Mutating a minibinder against a bacterial response regulatory domain

Our target is a bacterial response regulatory domain-containing protein.

Here is its sequence: MKKKDNLSRILVIDDDPDMLRLVESMLVPVGYQVLTAPSGRMGLELAEISRGNVDLLLTDVVMPEMGGEEVALAFKRTYPGTRVLFMSAYLKPSMGKYGDVFGSVEFIVKPFTSAKLLGKVKKMLV

And here is the starting minibinder: MEIVKEIIEELFEMLKNKKNPKAFVRAVYNITKELLKNAKSKEFKKYLKKAMRFLKRIAKYRNEREFRRLFRQFLELFIDELQEEFEKD

Modelled complex:
């Protein structure tokens, strides 16, 4: 990527490597700078390497060791300007107390089309 | 400053290398350690320590494809941060 100031940067976290590749293939061609991580911990550390310059966190909800809600909470505490979009395989995700922390919870249900993902991401990055 | 320019050029050469073997991780870790010895800013020292921790973590990855993706992403970010740090002053 040429300049970080000209491109929105999206961090994608999913423990499924095929999903990471798929989402990257949908986002990169339209001009997003995409970082991918195979776990919540690696995603948080990669965000540290970027000094928190992440505009959108796109994270799977159910992951080993650290779920997407826990990742998003850590982001909110450290990088409150980062928008959060959850990827959920389930239509009724657990809201718990995490909904209160974020106000409204934005998510997209898997499987999704490129058009649906791009539309949602564009809406999140206004 | 001449040493920093040579370091950045070496990192760019590693970024262009499509193999990116794990031996490069050790080289980059040693480079980062040298930068830490000469760093003057407390914040930059803290950043370099985080970079060293990240490098140690990816060196243990058994999935070669995931390792290469993470290392490439690290190099791109690290080069940008080094350029900003040393060109700003």
């Amino acid at each position: 990527m040429k300049k970080k100031d000209n491109l929105s940067r999206i961090l994608v976290i999913d423990d499924d490597p095929d999903m990471l590749r798929l989402v990257e293939s949908m986002l990169v061609p339209v001009g997003y700078q995409v970082l991918t991580a195979p776990s919540g911990r690696m995603g948080l550390e990669l965000a540290e390497i970027s000094r928190g310059n992440v505009d959108l966190l796109l994270t799977d909800v159910v992951m080993p060791e650290m779920g997407g809600e826990e990742v998003a909470l850590a982001f909110k505490r450290t990088y409150p300007g980062t928008r959060v979009l959850f990827m959920s395989a389930y239509l009724k995700p657990s809201m718990g107390k995490y909904g209160d922390v974020f106000g409204s919870v934005e998510f997209i249900v898997k499987p999704f089309t490129s058009a649906k993902l791009l539309g949602k991401v564009k809406k999140m990055l206004v | 400053m001449e040493i920093v320019k040579e370091i950045i050029e070496e990192l760019f050469e590693m970024l262009k290398n499509k193999k990116n073997p794990k031996a490069f991780v050790r080289a980059v870790y040693n480079i980062t350690k040298e930068l830490l010895k000469n760093a003057k800013s407390k914040e930059f020292k803290k950043y370099l320590k985080k970079a060293m921790r990240f490098l140690k973590r990816i060196a243990k990855y058994r999935n070669e494809r995931e390792f290469r993706r993470l290392f490439r992403q690290f190099l791109e970010l690290f080069i940008d941060e080094l350029q900003e740090e040393f060109e700003k002053d």

All structures here are modeled, and every effect on binding is an estimate that no experiment has tested.

We begin with F44H/R69L, taking the starting sequence as our working design. The binder's Phe44, on helix 3, only grazes target Arg51, while its Arg69, on helix 4, forms a salt bridge with target Glu24 and sits near target Arg21. Engineered into the working design, the pair is predicted to loosen binding. His44 makes no steady contact, and Leu69 just brushes target Thr36. Losing the bridge may be the cost, despite a new one between binder Glu43 and target Arg51.

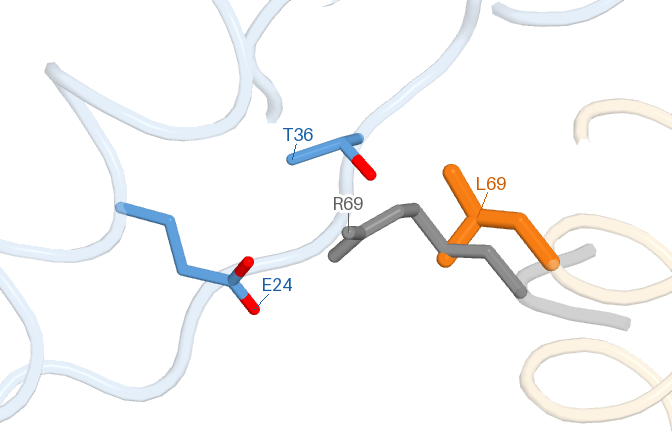
Here is R69L with target Glu24 and Thr36; close-ups show the old side chain in gray, the new one in orange and target residues in blue. Here and below, any dashes link polar atoms that lie close in one sampled model; the discussion ignores those that don't recur across predictions.

Next comes R57M/L77A. Binder Arg57, on helix 3, lies against target Arg41, Met42 and Glu45, pairing with the glutamate. Binder Leu77, on helix 4, nestles among target Leu35, Leu46, Ile49 and Ser50. On a quick pass through the predictions, this seems to hurt binding. Met57 keeps the packing without the salt bridge, and Ala77 reaches only Ser50. Either the lost charge pair or the uncovered hydrophobic patch could be responsible.

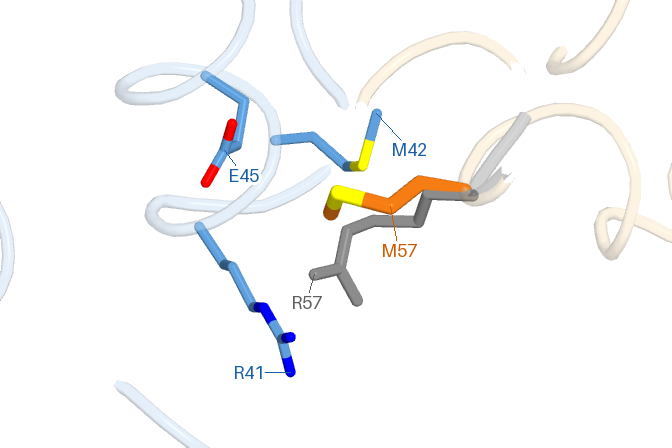
R57M is shown with target Arg41, Met42 and Glu45.

Now take K50R/Y61E. Binder Lys50, on helix 3, leans on target Glu48, and Tyr61, in the following loop, covers target Pro38 and Met42. Relative to the working design, the pair is expected to be detrimental. Arg50 still touches Glu48, but Glu61 has no lasting partner. The likelier problem is the missing aromatic ring, since a carboxylate is poorly suited to covering proline and methionine.

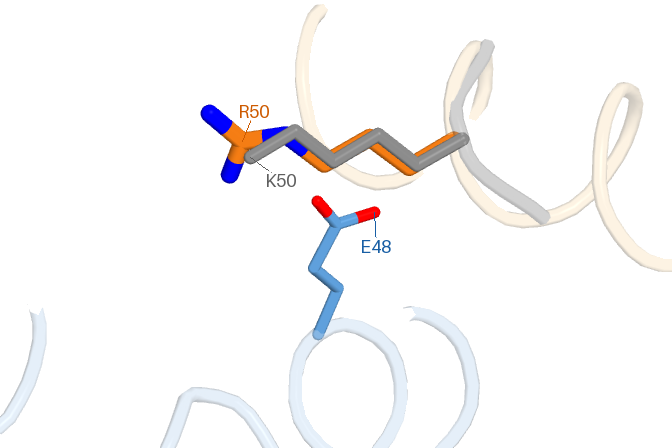
K50R appears beside target Glu48.

The next trial is F44L/Q73K. Binder Phe44 is peripheral, while Gln73, on helix 4, rests on target Leu35 and Leu46 and hydrogen-bonds to the backbone and side chain of target Thr36. In our computational screen, the pair is predicted to weaken binding sharply. No reliable bound arrangement emerges, so we cannot read new contacts. Plausibly, a charged lysine cannot replace an amide that both donates and accepts hydrogen bonds.

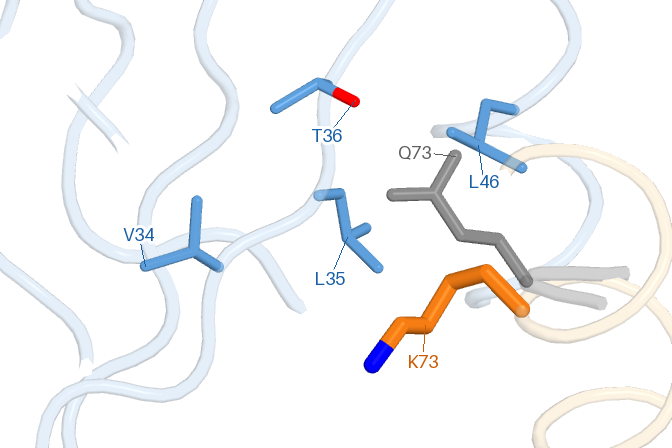
Q73K is drawn with target Val34, Leu35, Thr36 and Leu46.

Consider Y47V/L77D. Binder Tyr47, on helix 3, touches target Ile49 and Arg51 and hydrogen-bonds to the Ile49 backbone, while binder Leu77 occupies the hydrophobic patch. In summary, predicted binding moves steeply downward, and the binder's placement becomes uncertain. Aspartate would put a charge among nonpolar side chains, and valine cannot supply tyrosine's hydroxyl, so both may contribute.

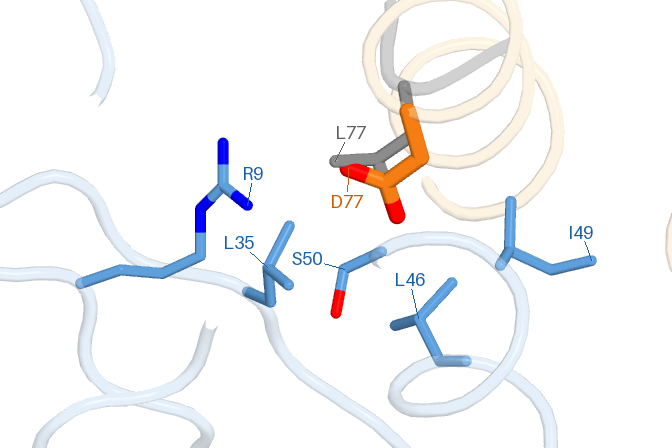
L77D is laid onto the earlier design's pose, with target Arg9, Leu35, Leu46, Ile49 and Ser50.

What about I58L/L70F? Binder Ile58, on helix 3, hardly reaches target Met42, and Leu70, on helix 4, sits against target Pro38 and Met42. Built into the working design, these mutations loosen modeled binding. Phe70 adds target Leu20 and Ala37 to its neighbors, but Leu58 has no steady contact, and binder Leu77 loses target Ser50. The larger ring may shift how the helix sits, so touching more need not mean fitting better.

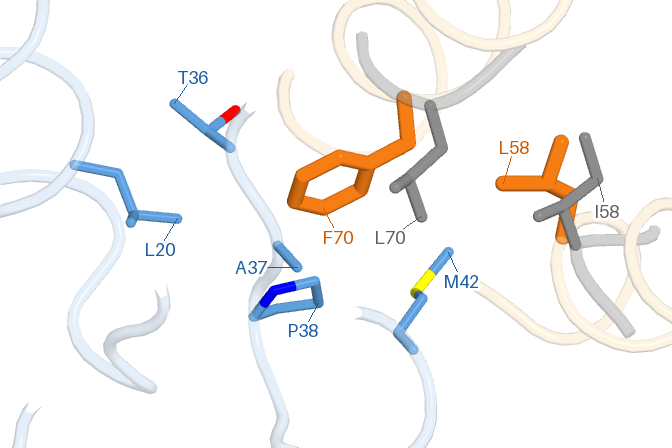
L70F and I58L appear with target Leu20, Thr36, Ala37, Pro38 and Met42.

We turn to Y47F/F54A. Binder Tyr47 supplies that backbone hydrogen bond, and Phe54, also on helix 3, spreads across target Met42, Glu45, Leu46 and Ile49. At first look, the pair seems to hurt predicted binding. Both new residues touch only Ile49. Binder Ile58 gains contact with target Met42 while binder Tyr61 loses it. The missing hydrogen bond and the reduced coverage are both reasonable explanations.

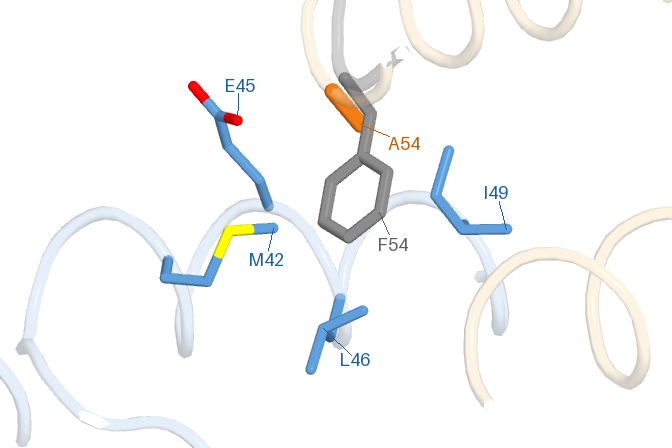
F54A is shown with target Met42, Glu45, Leu46 and Ile49.

In A51E/L77E, binder Ala51, on helix 3, starts just within reach of target Ile49, part of the patch under binder Leu77. Compared with the working design, this is predicted to be highly detrimental. The modeling finds no convincing complex. As with aspartate at position 77, the likely difficulty is burying charge against a greasy surface, here possibly from both helices.

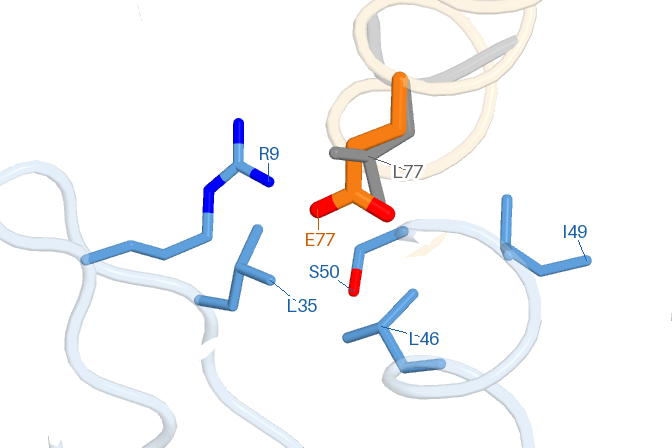
L77E is overlaid on the earlier design's pose, with target Arg9, Leu35, Leu46, Ile49 and Ser50.

Then we have Y47R/R57W, replacing the binder tyrosine that bonds to target Ile49 and the arginine that pairs with target Glu45. Our screen predicts much weaker binding. There is no trustworthy pose to inspect. Arginine at 47 could be repelled by target Arg51, and tryptophan at 57 cannot keep the salt bridge.

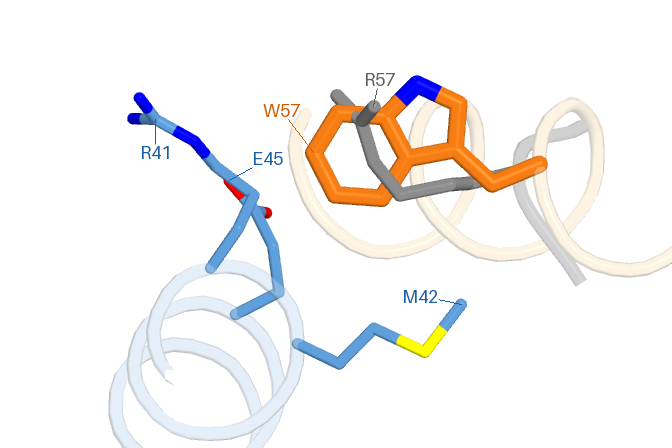
R57W is drawn with target Arg41, Met42 and Glu45.

Y47F/K50M again changes binder Tyr47, together with the lysine resting on target Glu48. The computed direction for binding is strongly downward, and the binder finds no dependable position. Both trials with Phe47 remove the hydroxyl and fare worse, which suggests that its hydrogen bond matters, although neither isolates it.

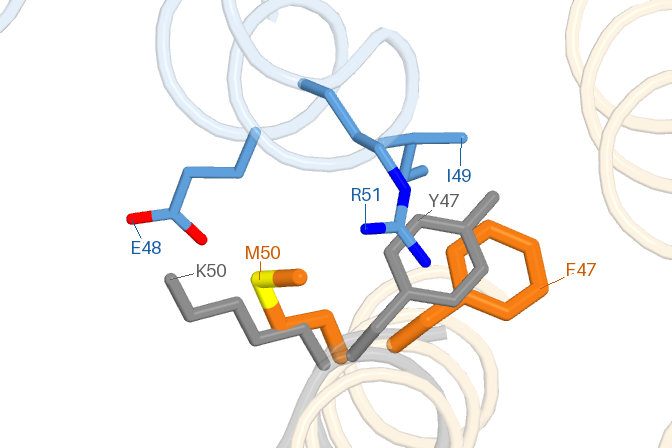
Y47F and K50M appear with target Glu48, Ile49 and Arg51.

Over on helix 4, we try Q73L/E81L. Binder Gln73 hydrogen-bonds to target Thr36, and binder Glu81 forms a salt bridge with target Arg51. Introduced into the working design, the mutations are predicted to loosen binding greatly. Leu73 touches target Leu35 and Thr36, and Leu81 still touches Arg51, but their polar bonds are gone. Binder Tyr47 also lets go of target Ile49. Nonpolar contact alone appears insufficient here.

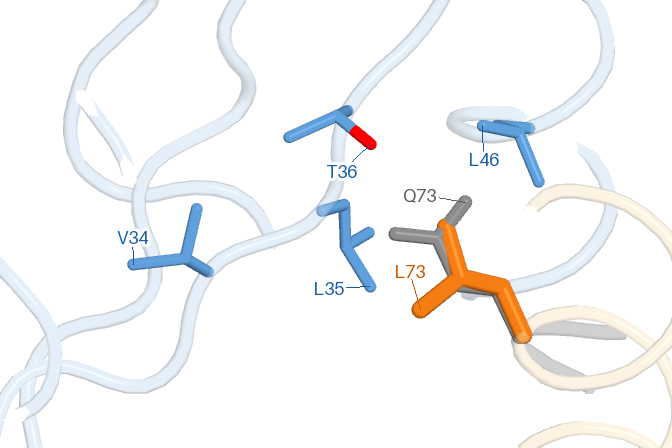
Q73L is shown with target Val34, Leu35, Thr36 and Leu46.

Back on helix 3 comes R53Y/F54H. Binder Arg53 pairs with target Glu48, and binder Phe54 covers the target surface from Met42 to Ile49. A quick reading of the prediction suggests this badly hurts binding. Tyr53 rests on target Glu45 with no salt bridge. His54 keeps the old neighbors and adds a hydrogen bond to Glu45, which perhaps cannot repay the lost bridge or the burial of a polar ring.

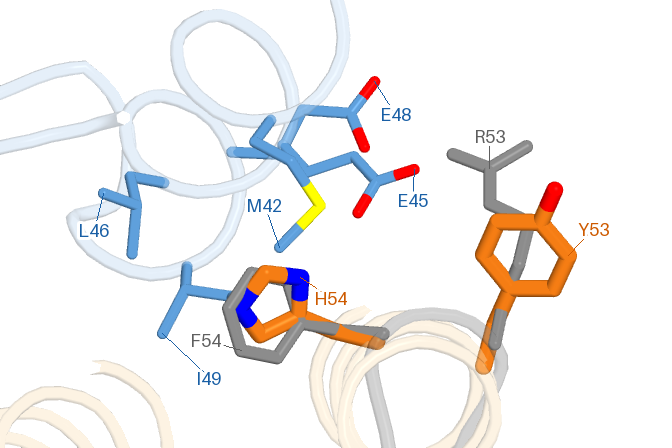
F54H and R53Y are drawn with target Met42, Glu45, Leu46, Glu48 and Ile49.

Now consider A51V/F54V. Binder Ala51 scarcely meets target Ile49, while binder Phe54 covers it along with target Met42, Glu45 and Leu46. Relative to the working design, the pair is expected to be beneficial, and we carry both forward. Val51 now packs against Ile49, Val54 touches Glu45 and Ile49, and binder Ile58 settles onto Met42. Binder Arg69 gains a hydrogen bond to target Thr36, and binder Asp80 a salt bridge to target Arg9. Growing one side chain while shrinking its neighbor may seat the helix more evenly, with nonpolar bulk that the alanine variant lacked.

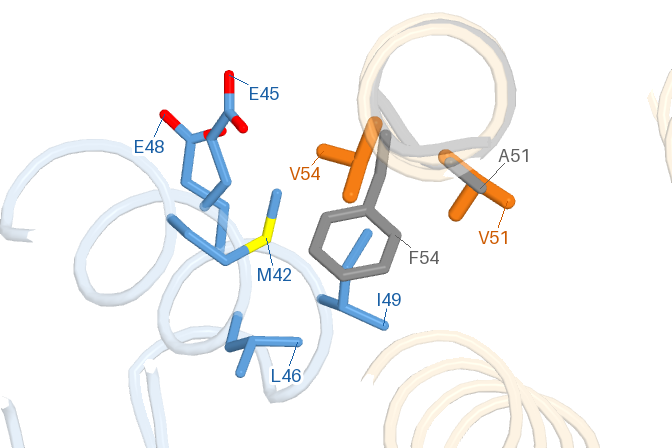
F54V and A51V appear with target Met42, Glu45, Leu46, Glu48 and Ile49.

On this new working design we try I58V/L77I. Binder Ile58 touches target Met42, and binder Leu77 still fills its patch. The screen predicts weaker binding. Val58 retains Met42, while Ile77 keeps target Leu35, Ile49 and Ser50 but misses Leu46. Isoleucine branches closer to the backbone than leucine, so shape may matter here as well as hydrophobicity.

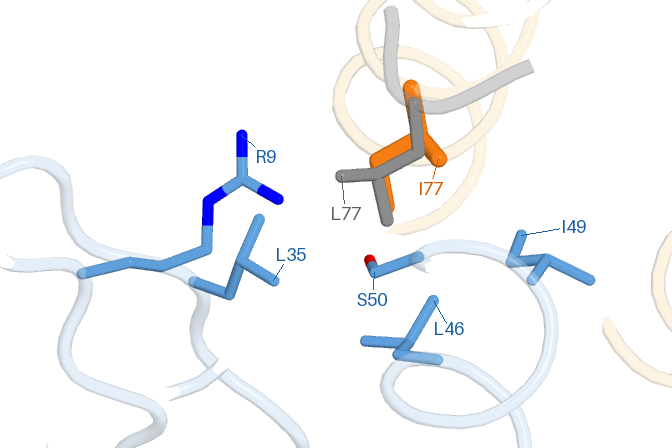
L77I is shown with target Arg9, Leu35, Leu46, Ile49 and Ser50.

F74H/E87D changes two residues of helix 4: Phe74, which contacts target Ile49, and Glu87, which pairs with target Lys2. In short, predicted binding falls a long way. The complex is too uncertain to interpret. Histidine may be too polar beside Ile49, and the shorter aspartate may struggle to reach the lysine.

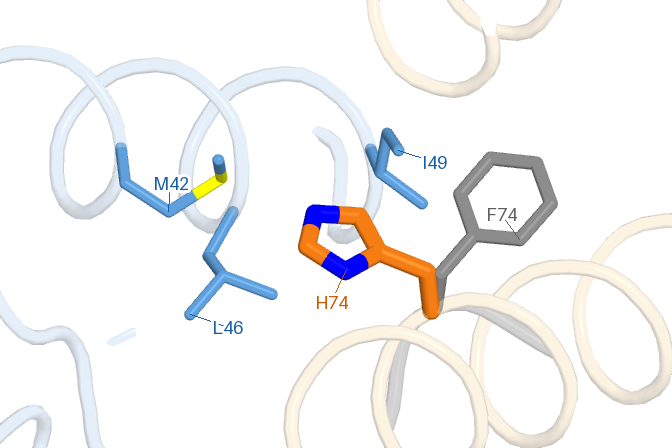
F74H is drawn with target Met42, Leu46 and Ile49.

Next is M14V/E81Y. Binder Met14, on helix 1, has no steady target contact, while binder Glu81 touches target Ser50 and bridges to target Arg51. Placed in the working design, the pair loosens computed binding considerably. Val14 stays off the interface, and Tyr81 meets Arg51 without a complementary charge. Binder Phe74 also loses target Ile49. The lost charge may matter, though a disturbance of the binder's own fold at position 14 is possible too.

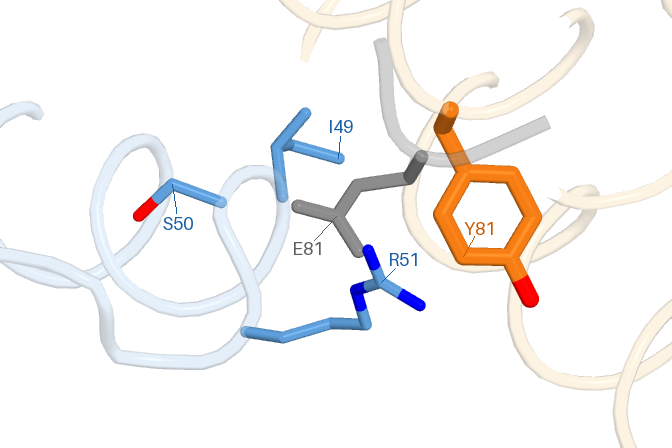
E81Y appears with target Ile49, Ser50 and Arg51.

That brings us to F12K/K50A. Binder Phe12, on helix 1, makes no sustained target contact, and binder Lys50 now only skims target Ile49. On a quick pass, the pair seems to help predicted binding, and both mutations join the working design. Lys12 remains without a target partner, while Ala50 sits against target Glu48. A small, helix-favoring residue may fit comfortably there, but the contacts do little to explain the gain or assign the credit.

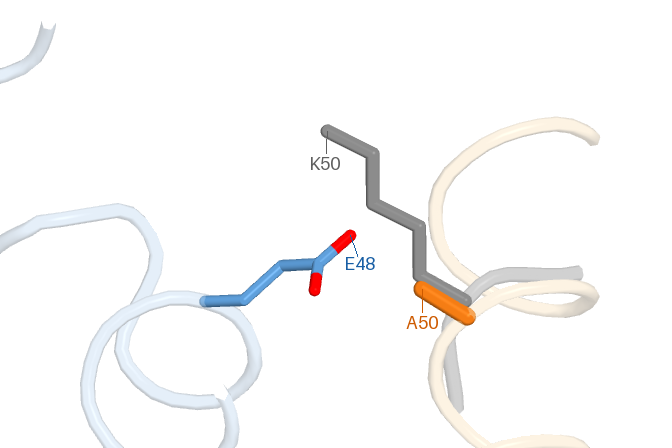
K50A is shown beside target Glu48.

Now take R57M/E81Y. Binder Arg57 still packs along target Arg41 and Met42 and pairs with target Glu45, while binder Glu81 now touches target Arg51 without a salt bridge. Against the working design, this is expected to be strongly detrimental. Met57 loses Glu45, and Tyr81 stays on Arg51. Elsewhere, binder Val51 leaves target Ile49, and binder Tyr61 and Leu70 leave target Met42. The Arg57 bridge may help hold that packing in place, although Tyr81 has also appeared in another large decline.

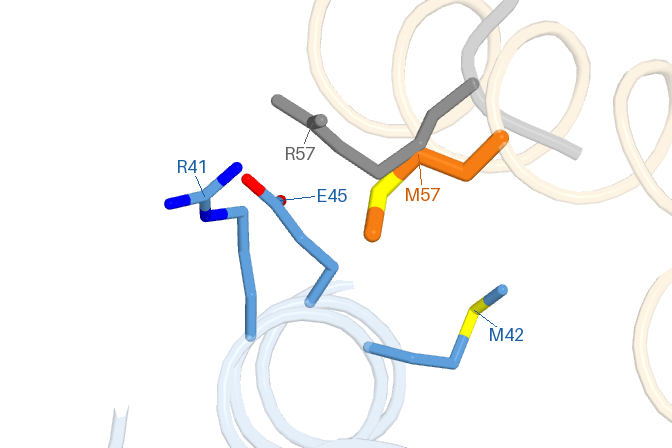
R57M is drawn with target Arg41, Met42 and Glu45.

The best design overall therefore carries F12K/K50A/A51V/F54V, and it is predicted to bind far better than the start.

Here is its sequence: MEIVKEIIEELKEMLKNKKNPKAFVRAVYNITKELLKNAKSKEFKKYLKAVMRVLKRIAKYRNEREFRRLFRQFLELFIDELQEEFEKD

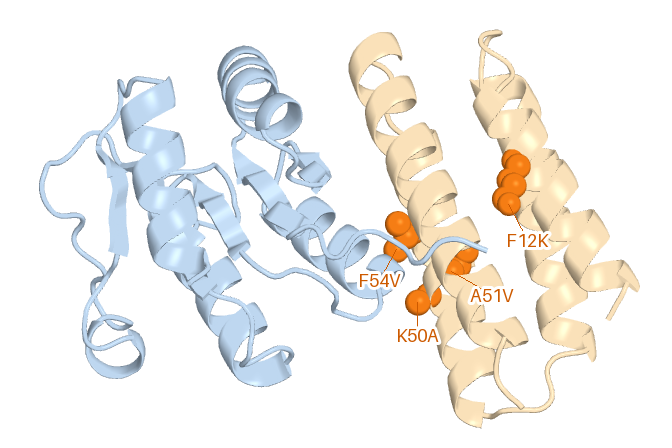
The final complex shows the target in pale blue and the binder in pale orange, with side chains that differ from the start as orange spheres.

So what does this target want? Because the mutations came in pairs, preferences at single positions are inferences. The predictions favor a closely fitted nonpolar face, built on binder helices 3 and 4, over target Leu35, Pro38, Met42, Leu46 and Ile49. On the binder, that means leucines at 70 and 77, isoleucine at 58, aromatic rings at 61 and 74, and valines together at 51 and 54, with room for alanine at 50.

Around that face, they favor specific polar partners: binder Tyr47 for the backbone of target Ile49, binder Gln73 for target Thr36, arginines at 53, 57 and 69 for target Glu48, Glu45 and Glu24 respectively, and glutamate at 81 near target Arg51. They disfavor putting acids or histidine into the hydrophobic center, shortening or reshaping binder Leu77, and trading those hydrogen bonds and salt bridges for nonpolar bulk.